Mutations in an antibody Fv modelled against a prophage regulatory protein from Alphaproteobacteria

Target sequence: MQILMKTPDVCAATGMKRPTLYEHMAKGLFPRPIKLGPKLATWPQAEVARMNAARIAGKDEEEIKALVVALTSERKNCV

Starting Fv, numbered sequentially along each chain: VH: QVQLVQSGGEVKKPGASVKVSCKASGYTSSDLSISWVRQAPGQGLEWMGWINSDQGIIKYAQKVQGRVSMTIDTHTSTANMELRSLRSDDTAVYYCAKTVVFYDRSILTLSISVWGQGTTVTVSS VL: DVVMTQSPLSLPVTLGQPASISCRSSQSLVDSLGDSLLSWFQQRPGQSPRRLIYKASDRDSGVPDRFSGSGSGTDFTLKISRVEAEDVGVYYCMQNLQLPPTFGGGTKVEIK

Co-folded model of the target and the binder:
Amino acid sequence: MQILMKTPDVCAATGMKRPTLYEHMAKGLFPRPIKLGPKLATWPQAEVARMNAARIAGKDEEEIKALVVALTSERKNCV
Amino acid sequence: QVQLVQSGGEVKKPGASVKVSCKASGYTSSDLSISWVRQAPGQGLEWMGWINSDQGIIKYAQKVQGRVSMTIDTHTSTANMELRSLRSDDTAVYYCAKTVVFYDRSILTLSISVWGQGTTVTVSS
Amino acid sequence: DVVMTQSPLSLPVTLGQPASISCRSSQSLVDSLGDSLLSWFQQRPGQSPRRLIYKASDRDSGVPDRFSGSGSGTDFTLKISRVEAEDVGVYYCMQNLQLPPTFGGGTKVEIK
Repeated sequence: MQILMKTPDVCAATGMKRPTLYEHMAKGLFPRPIKLGPKLATWPQAEVARMNAARIAGKDEEEIKALVVALTSERKNCV
Repeated sequence: QVQLVQSGGEVKKPGASVKVSCKASGYTSSDLSISWVRQAPGQGLEWMGWINSDQGIIKYAQKVQGRVSMTIDTHTSTANMELRSLRSDDTAVYYCAKTVVFYDRSILTLSISVWGQGTTVTVSS
Repeated sequence: DVVMTQSPLSLPVTLGQPASISCRSSQSLVDSLGDSLLSWFQQRPGQSPRRLIYKASDRDSGVPDRFSGSGSGTDFTLKISRVEAEDVGVYYCMQNLQLPPTFGGGTKVEIK
């Protein structure tokens, strides 16, 4: 079951505060949200888990950017 | 920081094989993604291939297809490249290099960043 | 294969003066995100290559800010704002939009 997480849940799960999360998205270091409405930014829980796993493994900045591209591309395959 | 340390230089005769190893350190992940690039004396850089342990993908340059084998041992964090049926024009410095793959659906691109110190292979009669 | 052409082949420079190296690709290097997939490497005498720039203009970690990359599409430039003695070596561009990744022929930077 895929859970869509809201901004506070993502911040709690990653240990990032909201300004840091937005900075990372701007730099391509975290996936951009799936907008379910004008004020409803969400992220698949599996993507957040993959991002956490990559950082725990010590992946560098370029490897993190590559993961973000892959995760975003994989969204197009969800049916 | 990731560091790549390569095996020592070798002198080989034509027709022999050579195996160059590349040990990665500074990784906490078992995933390795390594390109092999060579440089003939006084010449530029030539990509030979790439191997990714995470996805199990190997790509070889057309020029060396059929003579080259690349492997990764994730337990020792070591990439190996073997080049068979050596010729004098295989004389070169062989580099391994950390490679980040960007994969967006069917499009794969390779970003080469950190290089090993190089391994000199001399093929002479 | 994408052909990468560098100029000049040899670039004698005076310490403290700027240097500029050109790289041209046979095809556009722009990806689907609008980034130009062009890297610059420095190879000092007797050493392995070191990446300076990726995505045409993004400076790699630990690279001095006197190095800058510019350009898009097919025409690219590496600039050194003030050449230092340690900048002697051969500089290579590389495209990584298409397999195989391909390198320019190199530009040798020397102090005159």

All structures are computed rather than measured, and each mutation's effect is derived by comparing predicted interfaces.

Variant 1. Heavy-chain V100I lengthens a CDR-H3 valine that rests against target Glu62 and Glu63. Set against the starting design, the variant is predicted to be a weaker binder and is dropped. The model gives no reliable placement for the complex. Isoleucine adds only one carbon, so the space beside these glutamates may already be filled.

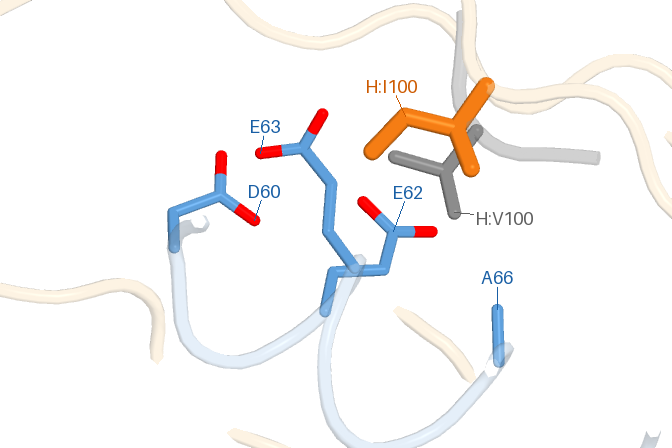
Heavy-chain V100I beside target Asp60, Glu62, Glu63 and Ala66, with the old side chain in gray, the new one in orange and target residues in blue. Throughout, dashed lines are the polar contacts of just the one model drawn; some don't hold up in repeat predictions, and the text doesn't count them.

Variant 2. Heavy-chain V100T swaps a methyl for a hydroxyl in the same valine, next to target Glu62 and Glu63. The affinity prediction shows no real departure from the starting design, and valine stays. Thr100 lies against the same glutamates. Threonine has nearly the shape of valine, which suggests that fit matters more here than polarity.

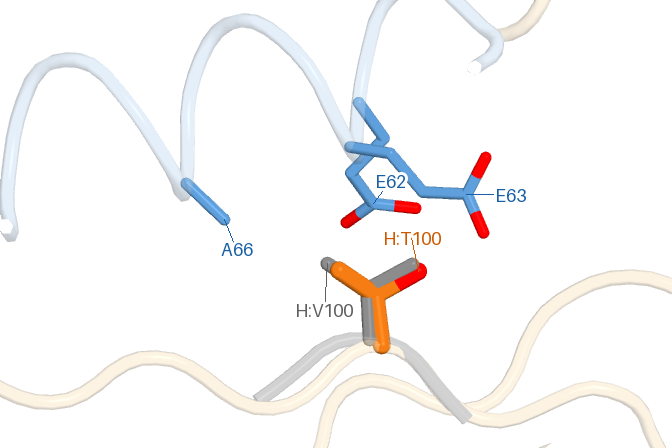
Heavy-chain V100T with target Glu62, Glu63 and Ala66.

Variant 3. Heavy-chain S111N replaces a CDR-H3 serine that hydrogen-bonds to target Glu62. With the starting design as the baseline, it sharply lowers predicted affinity and is discarded. The Fv can no longer be positioned with confidence. Asparagine can also donate a hydrogen bond, but its larger amide probably does not fit where the short hydroxyl meets the carboxylate.

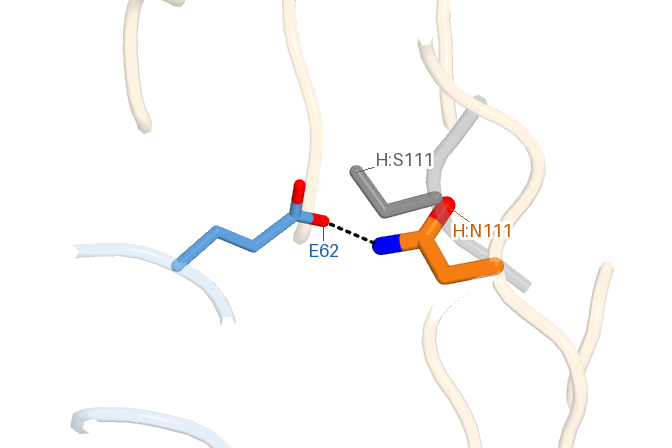
Heavy-chain S111N with target Glu62.

Variant 4. Heavy-chain V100Q and S111D change both the valine lying against target Glu62 and Glu63 and the serine bonded to Glu62. The pair is predicted to bind far more weakly than the starting design, and neither mutation is kept. No dependable binding geometry emerges. Aspartate would put a negative charge beside Glu62 and glutamine may crowd position 100, but their effects cannot be separated.

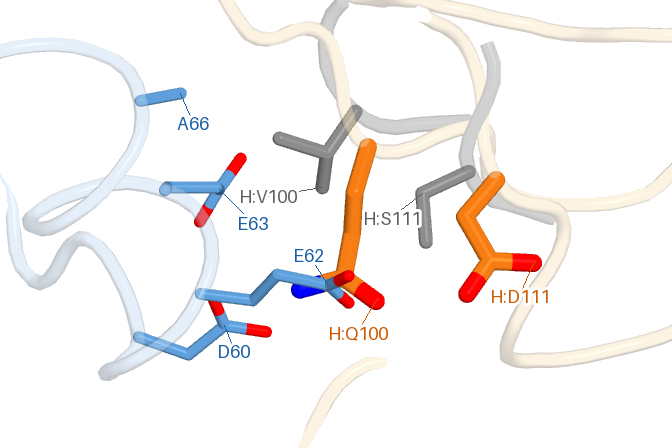
Heavy-chain V100Q and S111D, laid onto the earlier design's pose, with target Asp60, Glu62, Glu63 and Ala66.

Variant 5. Heavy-chain V100P puts a rigid ring in place of the valine that contacts target Glu62 and Glu63. Computed affinity is about level with the starting design, which is retained. The Fv shifts, and Pro100 keeps only the Glu63 contact. Heavy-chain Phe102 gains target Glu63 but loses Val69, and light-chain Tyr54 reaches target Glu62. Hydrogen bonds are lost from heavy-chain Thr28 to the target Gly58 backbone and from the heavy-chain Arg105 backbone to target Ser73. A compact residue seems tolerated, with gains and losses roughly cancelling.

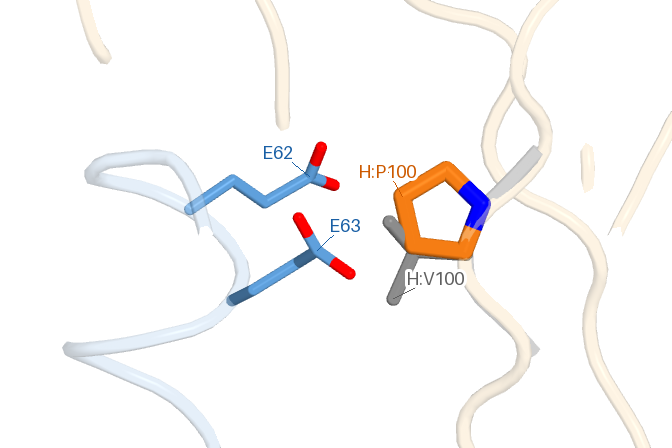
Heavy-chain V100P with target Glu62 and Glu63, the old binder laid onto the new pose.

Variant 6. Heavy-chain S29L enlarges a CDR-H1 serine that only grazes target Ala57 and Lys59. It keeps predicted affinity near the baseline and is not adopted. Leu29 makes no persistent contact with the target, and neighboring heavy-chain Thr28 loses its hydrogen bond to the target Gly58 backbone. Neither position 29 nor that bond appears to contribute much.

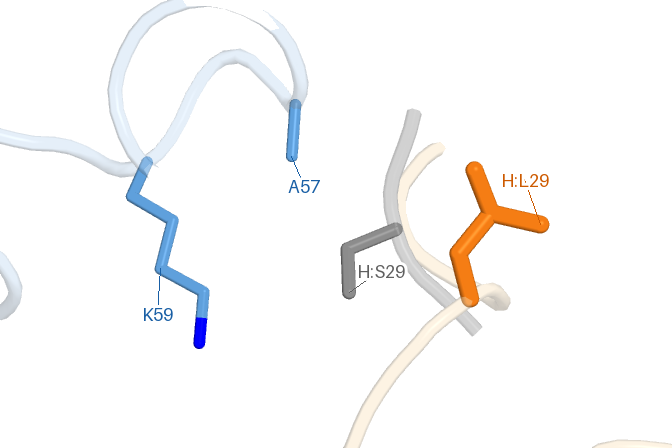
Heavy-chain S29L with target Ala57 and Lys59.

Variant 7. Heavy-chain V100W introduces a large aromatic ring where valine meets target Glu62 and Glu63. The variant is modelled as a weaker binder than the starting design and is set aside. Its position on the target is uncertain. A size limit would fit the series, since threonine and proline are tolerated while the bulkier isoleucine and tryptophan are not.

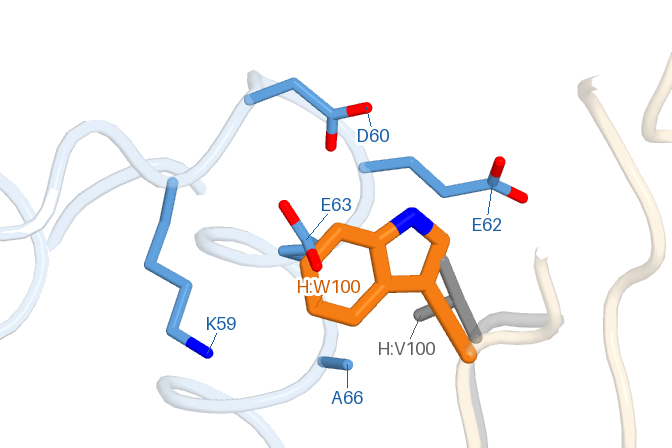
Heavy-chain V100W, laid onto the earlier design's pose, with target Lys59, Asp60, Glu62, Glu63 and Ala66.

Variant 8. Heavy-chain T28A removes a CDR-H1 hydroxyl that hydrogen-bonds to the backbone of target Ala57 and Gly58. The affinity prediction improves on the starting design, and this becomes the best design so far. Ala28 sits against target Ala57, and light-chain Tyr54 gains contact with target Glu62. Hydrogen bonds at an exposed edge compete with water and may be worth little, so the smaller residue perhaps lets the Fv settle more favorably elsewhere.

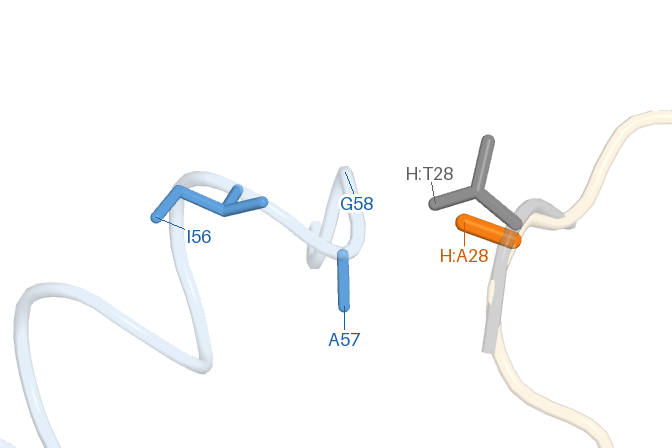
Heavy-chain T28A with target Ile56, Ala57 and Gly58.

Variant 9. Heavy-chain F102W enlarges the CDR-H3 ring that lies along target Glu62, Lys65, Ala66 and Val69, on one face of a helix. Relative to the best design so far, it lowers predicted affinity and is not kept. The model does not settle on a trustworthy complex, so no contacts can be assigned to Trp102. The larger ring may be hard to accommodate in the loop as it stands.

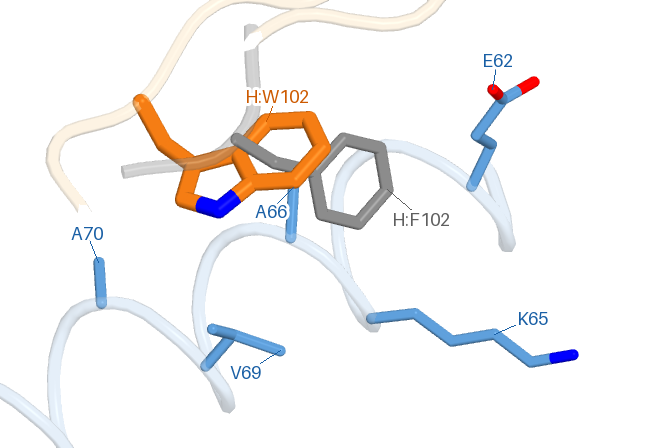
Heavy-chain F102W with target Glu62, Lys65, Ala66, Val69 and Ala70.

Variant 10. Heavy-chain F102R puts a flexible, positive side chain in place of the ring covering target Glu62, Lys65, Ala66 and Val69. The variant is expected to bind more weakly than the best design so far, so phenylalanine stays. Arg102 retains Ala66 and Val69 but forms no salt bridge with Glu62, while heavy-chain Tyr27 gains a hydrogen bond to target Glu63. Arginine probably covers this helix face less well than a ring, and its charge may be unwelcome near Lys65.

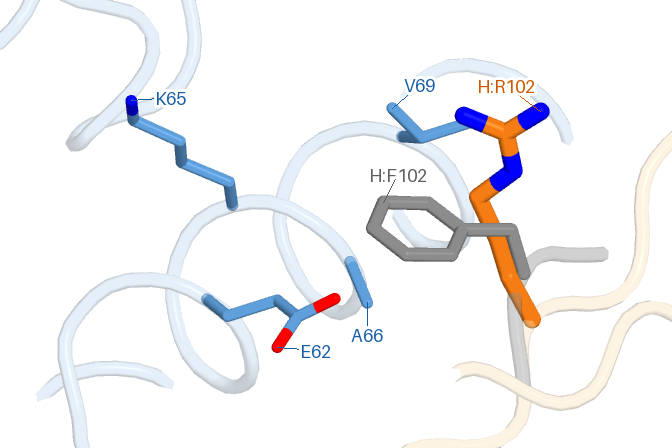
Heavy-chain F102R with target Glu62, Lys65, Ala66 and Val69.

Variant 11. Heavy-chain Y103K replaces a CDR-H3 tyrosine that only brushes target Val69, Ala70 and Ser73. Computed affinity shows a large improvement over the best design so far, and the mutation is carried forward with T28A. Lys103 is just as marginal to the interface. Heavy-chain Asp104 loses contact with target Val69, as does light-chain Tyr54 with target Glu62. The contacts do not explain the gain. A change in loop conformation or long-range attraction to the acidic site is possible.

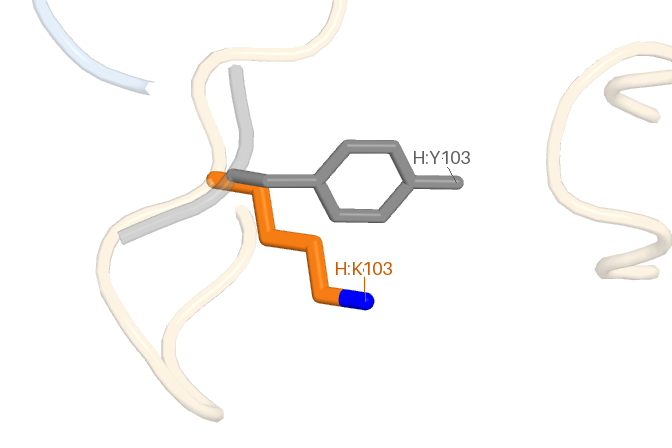
Heavy-chain Y103K, with no target residue close enough to be drawn.

Variant 12. Heavy-chain K98G deletes the lysine side chain at the base of CDR-H3, which forms salt bridges with target Asp60 and Glu63 and also lies against Glu63. Against the best design so far, it greatly lowers predicted affinity and is rejected. No reliable docking remains. The lysine likely anchors the Fv on this acidic patch, and glycine may also loosen the base of the loop.

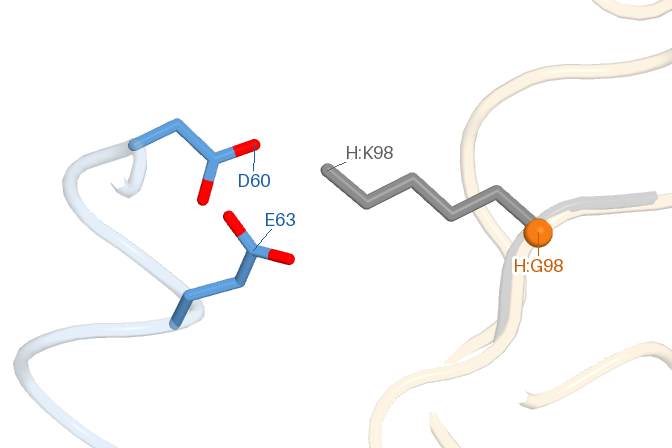
Heavy-chain K98G, laid onto the earlier design's pose, with target Asp60 and Glu63.

Variant 13. Heavy-chain A28T and F102G restore threonine where alanine lightly touches target Ala57 and Gly58, and remove the ring spanning target Glu62, Lys65, Ala66 and Val69. The variant is predicted to be a far weaker binder than the best design so far and is dropped. Thr28 hydrogen-bonds to the Ala57 backbone, but Gly102 holds no lasting contact. Heavy-chain Asp104 and Arg105 lose their hydrogen bonds to target Ser73, and Arg105 leaves the like-charged target Lys76. Light-chain Leu33 reaches target Val69, and light-chain Tyr54 meets target Glu62 and hydrogen-bonds to Lys65. Losing the ring is a plausible cause, although the reversion at position 28 may contribute.

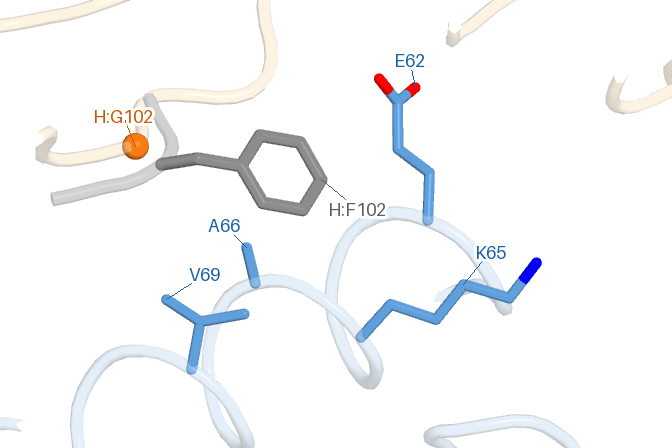
Heavy-chain F102G with target Glu62, Lys65, Ala66 and Val69.

Variant 14. Heavy-chain K98R and S111D alter the lysine paired with target Asp60 and Glu63 and the serine bonded to target Glu62. Predicted affinity declines steeply from the best design so far, and both mutations are discarded. The complex cannot be modelled with confidence. Arginine preserves the positive charge, whereas aspartate would face the like-charged Glu62. Variant 4 also contains S111D and fares similarly, which casts suspicion on the aspartate, but neither mutation is tested alone.

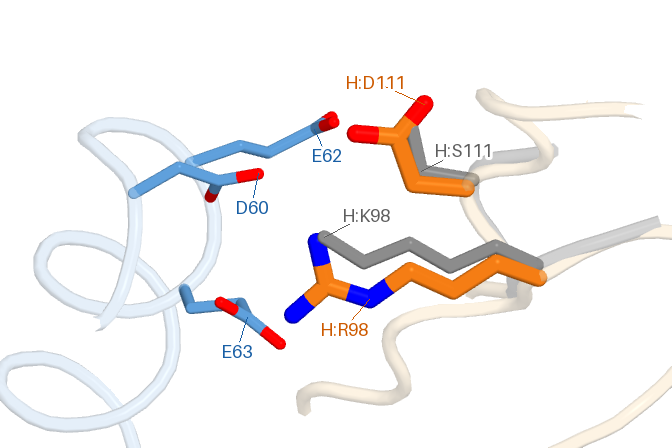
Heavy-chain K98R and S111D, laid onto the earlier design's pose, with target Asp60, Glu62 and Glu63.

Variant 15. Heavy-chain F102L substitutes a smaller aliphatic side chain for the ring on target Glu62, Lys65, Ala66 and Val69. Compared with the best design so far, it markedly lowers modelled affinity and is not retained. Leu102 only skims Glu62 and Ala66, and heavy-chain Arg105 loses its hold on target Ser73 and Lys76. Light-chain Tyr54 gains target Glu62 and light-chain Asp58 forms a salt bridge with target Lys65, without making up the loss. Hydrophobicity alone seems insufficient, and the helix face probably needs a broad, flat partner.

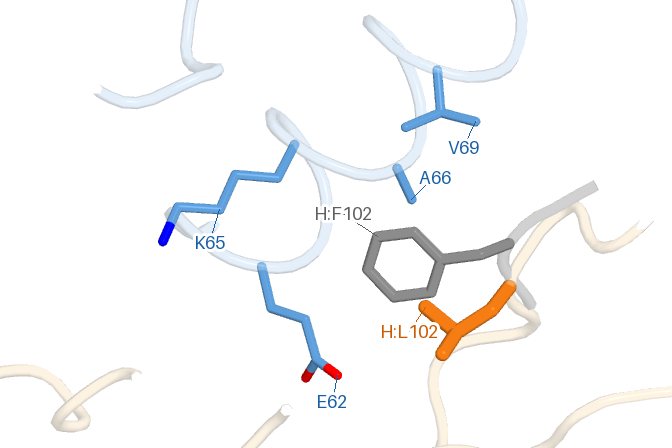
Heavy-chain F102L with target Glu62, Lys65, Ala66 and Val69.

Variant 16. Heavy-chain K103H replaces the lysine at the fringe of target Val69, Ala70 and Ser73. The variant is computed to bind more weakly than the best design so far, and lysine stays. His103 is equally peripheral, and heavy-chain Ala28 gains contact with target Gly58. Again the contacts offer no explanation. Lysine outperforms both tyrosine and the mostly neutral histidine, consistent with a preference for positive charge or flexibility.

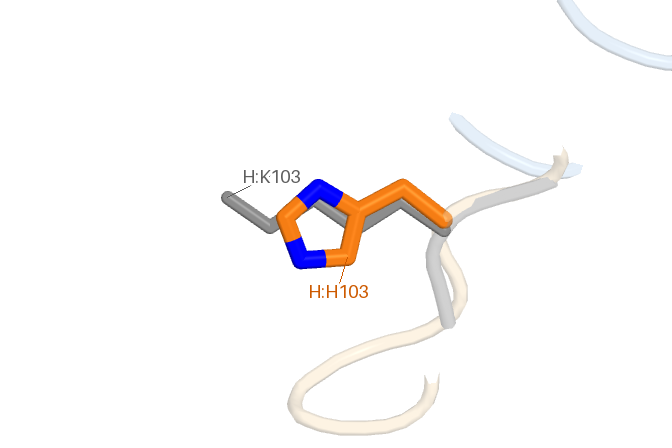
Heavy-chain K103H, with no target residue close enough to be drawn.

Variant 17. Heavy-chain F102W and D104Y enlarge the ring on target Glu62, Lys65, Ala66 and Val69 and replace the aspartate hydrogen-bonded to target Ser73. The affinity prediction improves on the best design so far, and both mutations are carried forward. Trp102 keeps the contacts of phenylalanine and adds a hydrogen bond to Glu62, while Tyr104 lies against Val69 and Ser73. Light-chain Leu33 joins them at Val69, and light-chain Tyr54 contacts Glu62 and hydrogen-bonds to Lys65. The rings plausibly cover more of the helix together. F102W is unfavorable in variant 9, which has neither Lys103 nor Tyr104, and D104Y is never tested alone, so the credit belongs to the pair in this background.

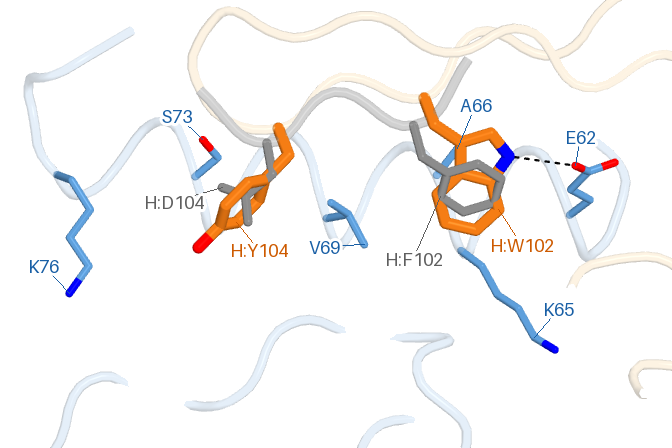
Heavy-chain F102W and D104Y with target Glu62, Lys65, Ala66, Val69, Ser73 and Lys76.

Variant 18. Heavy-chain W102R replaces the tryptophan that hydrogen-bonds to target Glu62 and covers Glu62, Lys65, Ala66 and Val69. With the best design so far as the baseline, it greatly lowers predicted affinity, and tryptophan is kept. Arg102 touches only Ala66 and Val69, as in variant 10. Even with Tyr104 present, the interface appears to depend on an aromatic ring at position 102.

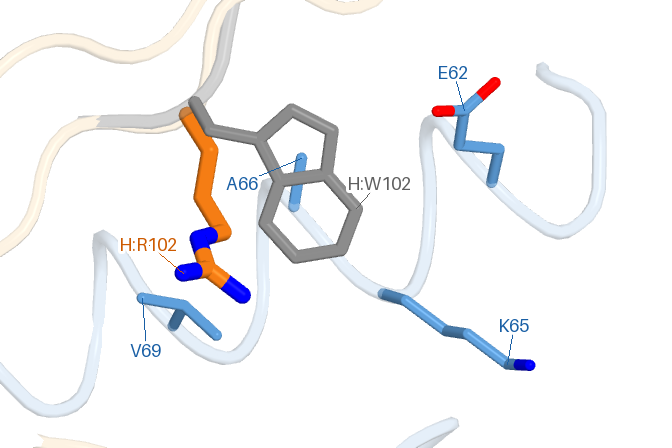
Heavy-chain W102R with target Glu62, Lys65, Ala66 and Val69.

The best design overall is variant 17, which carries heavy-chain T28A, F102W, Y103K and D104Y. It has a confidently modelled interface and is predicted to bind far more strongly than the starting design.

Final Fv: VH: QVQLVQSGGEVKKPGASVKVSCKASGYASSDLSISWVRQAPGQGLEWMGWINSDQGIIKYAQKVQGRVSMTIDTHTSTANMELRSLRSDDTAVYYCAKTVVWKYRSILTLSISVWGQGTTVTVSS VL: DVVMTQSPLSLPVTLGQPASISCRSSQSLVDSLGDSLLSWFQQRPGQSPRRLIYKASDRDSGVPDRFSGSGSGTDFTLKISRVEAEDVGVYYCMQNLQLPPTFGGGTKVEIK

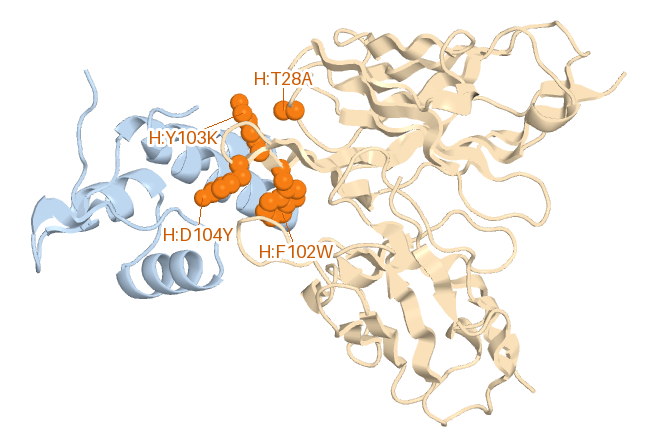
The whole final complex, with the target in pale blue, the binder in pale orange and side chains that differ from the start as orange spheres.

Against this target, the predictions favor a binder that complements the acidic patch of Asp60, Glu62 and Glu63 and covers the adjoining helix face through Lys65, Ala66, Val69 and Ser73. Heavy-chain CDR-H3 carries most of the interface. At the acidic patch, the models favor lysine at position 98, a compact residue such as valine at 100 and the small hydroxyl of serine at 111. Along the helix they favor an aromatic ring at 102, best as tryptophan alongside Tyr104, with the Arg105 backbone bonded to target Ser73. At the margins, heavy-chain Ala28 and Lys103 are preferred, for reasons that are less clear.

The light chain adds support through positions that are never varied: Arg51 pairs with target Glu62, Asp58 pairs with target Lys65, Tyr54 touches both, and Leu33 contacts target Val69. In the heavy chain, the predictions argue against removing the lysine at 98, adding bulk at 100, placing asparagine or probably aspartate at 111, and trading the ring at 102 for leucine, arginine or probably glycine.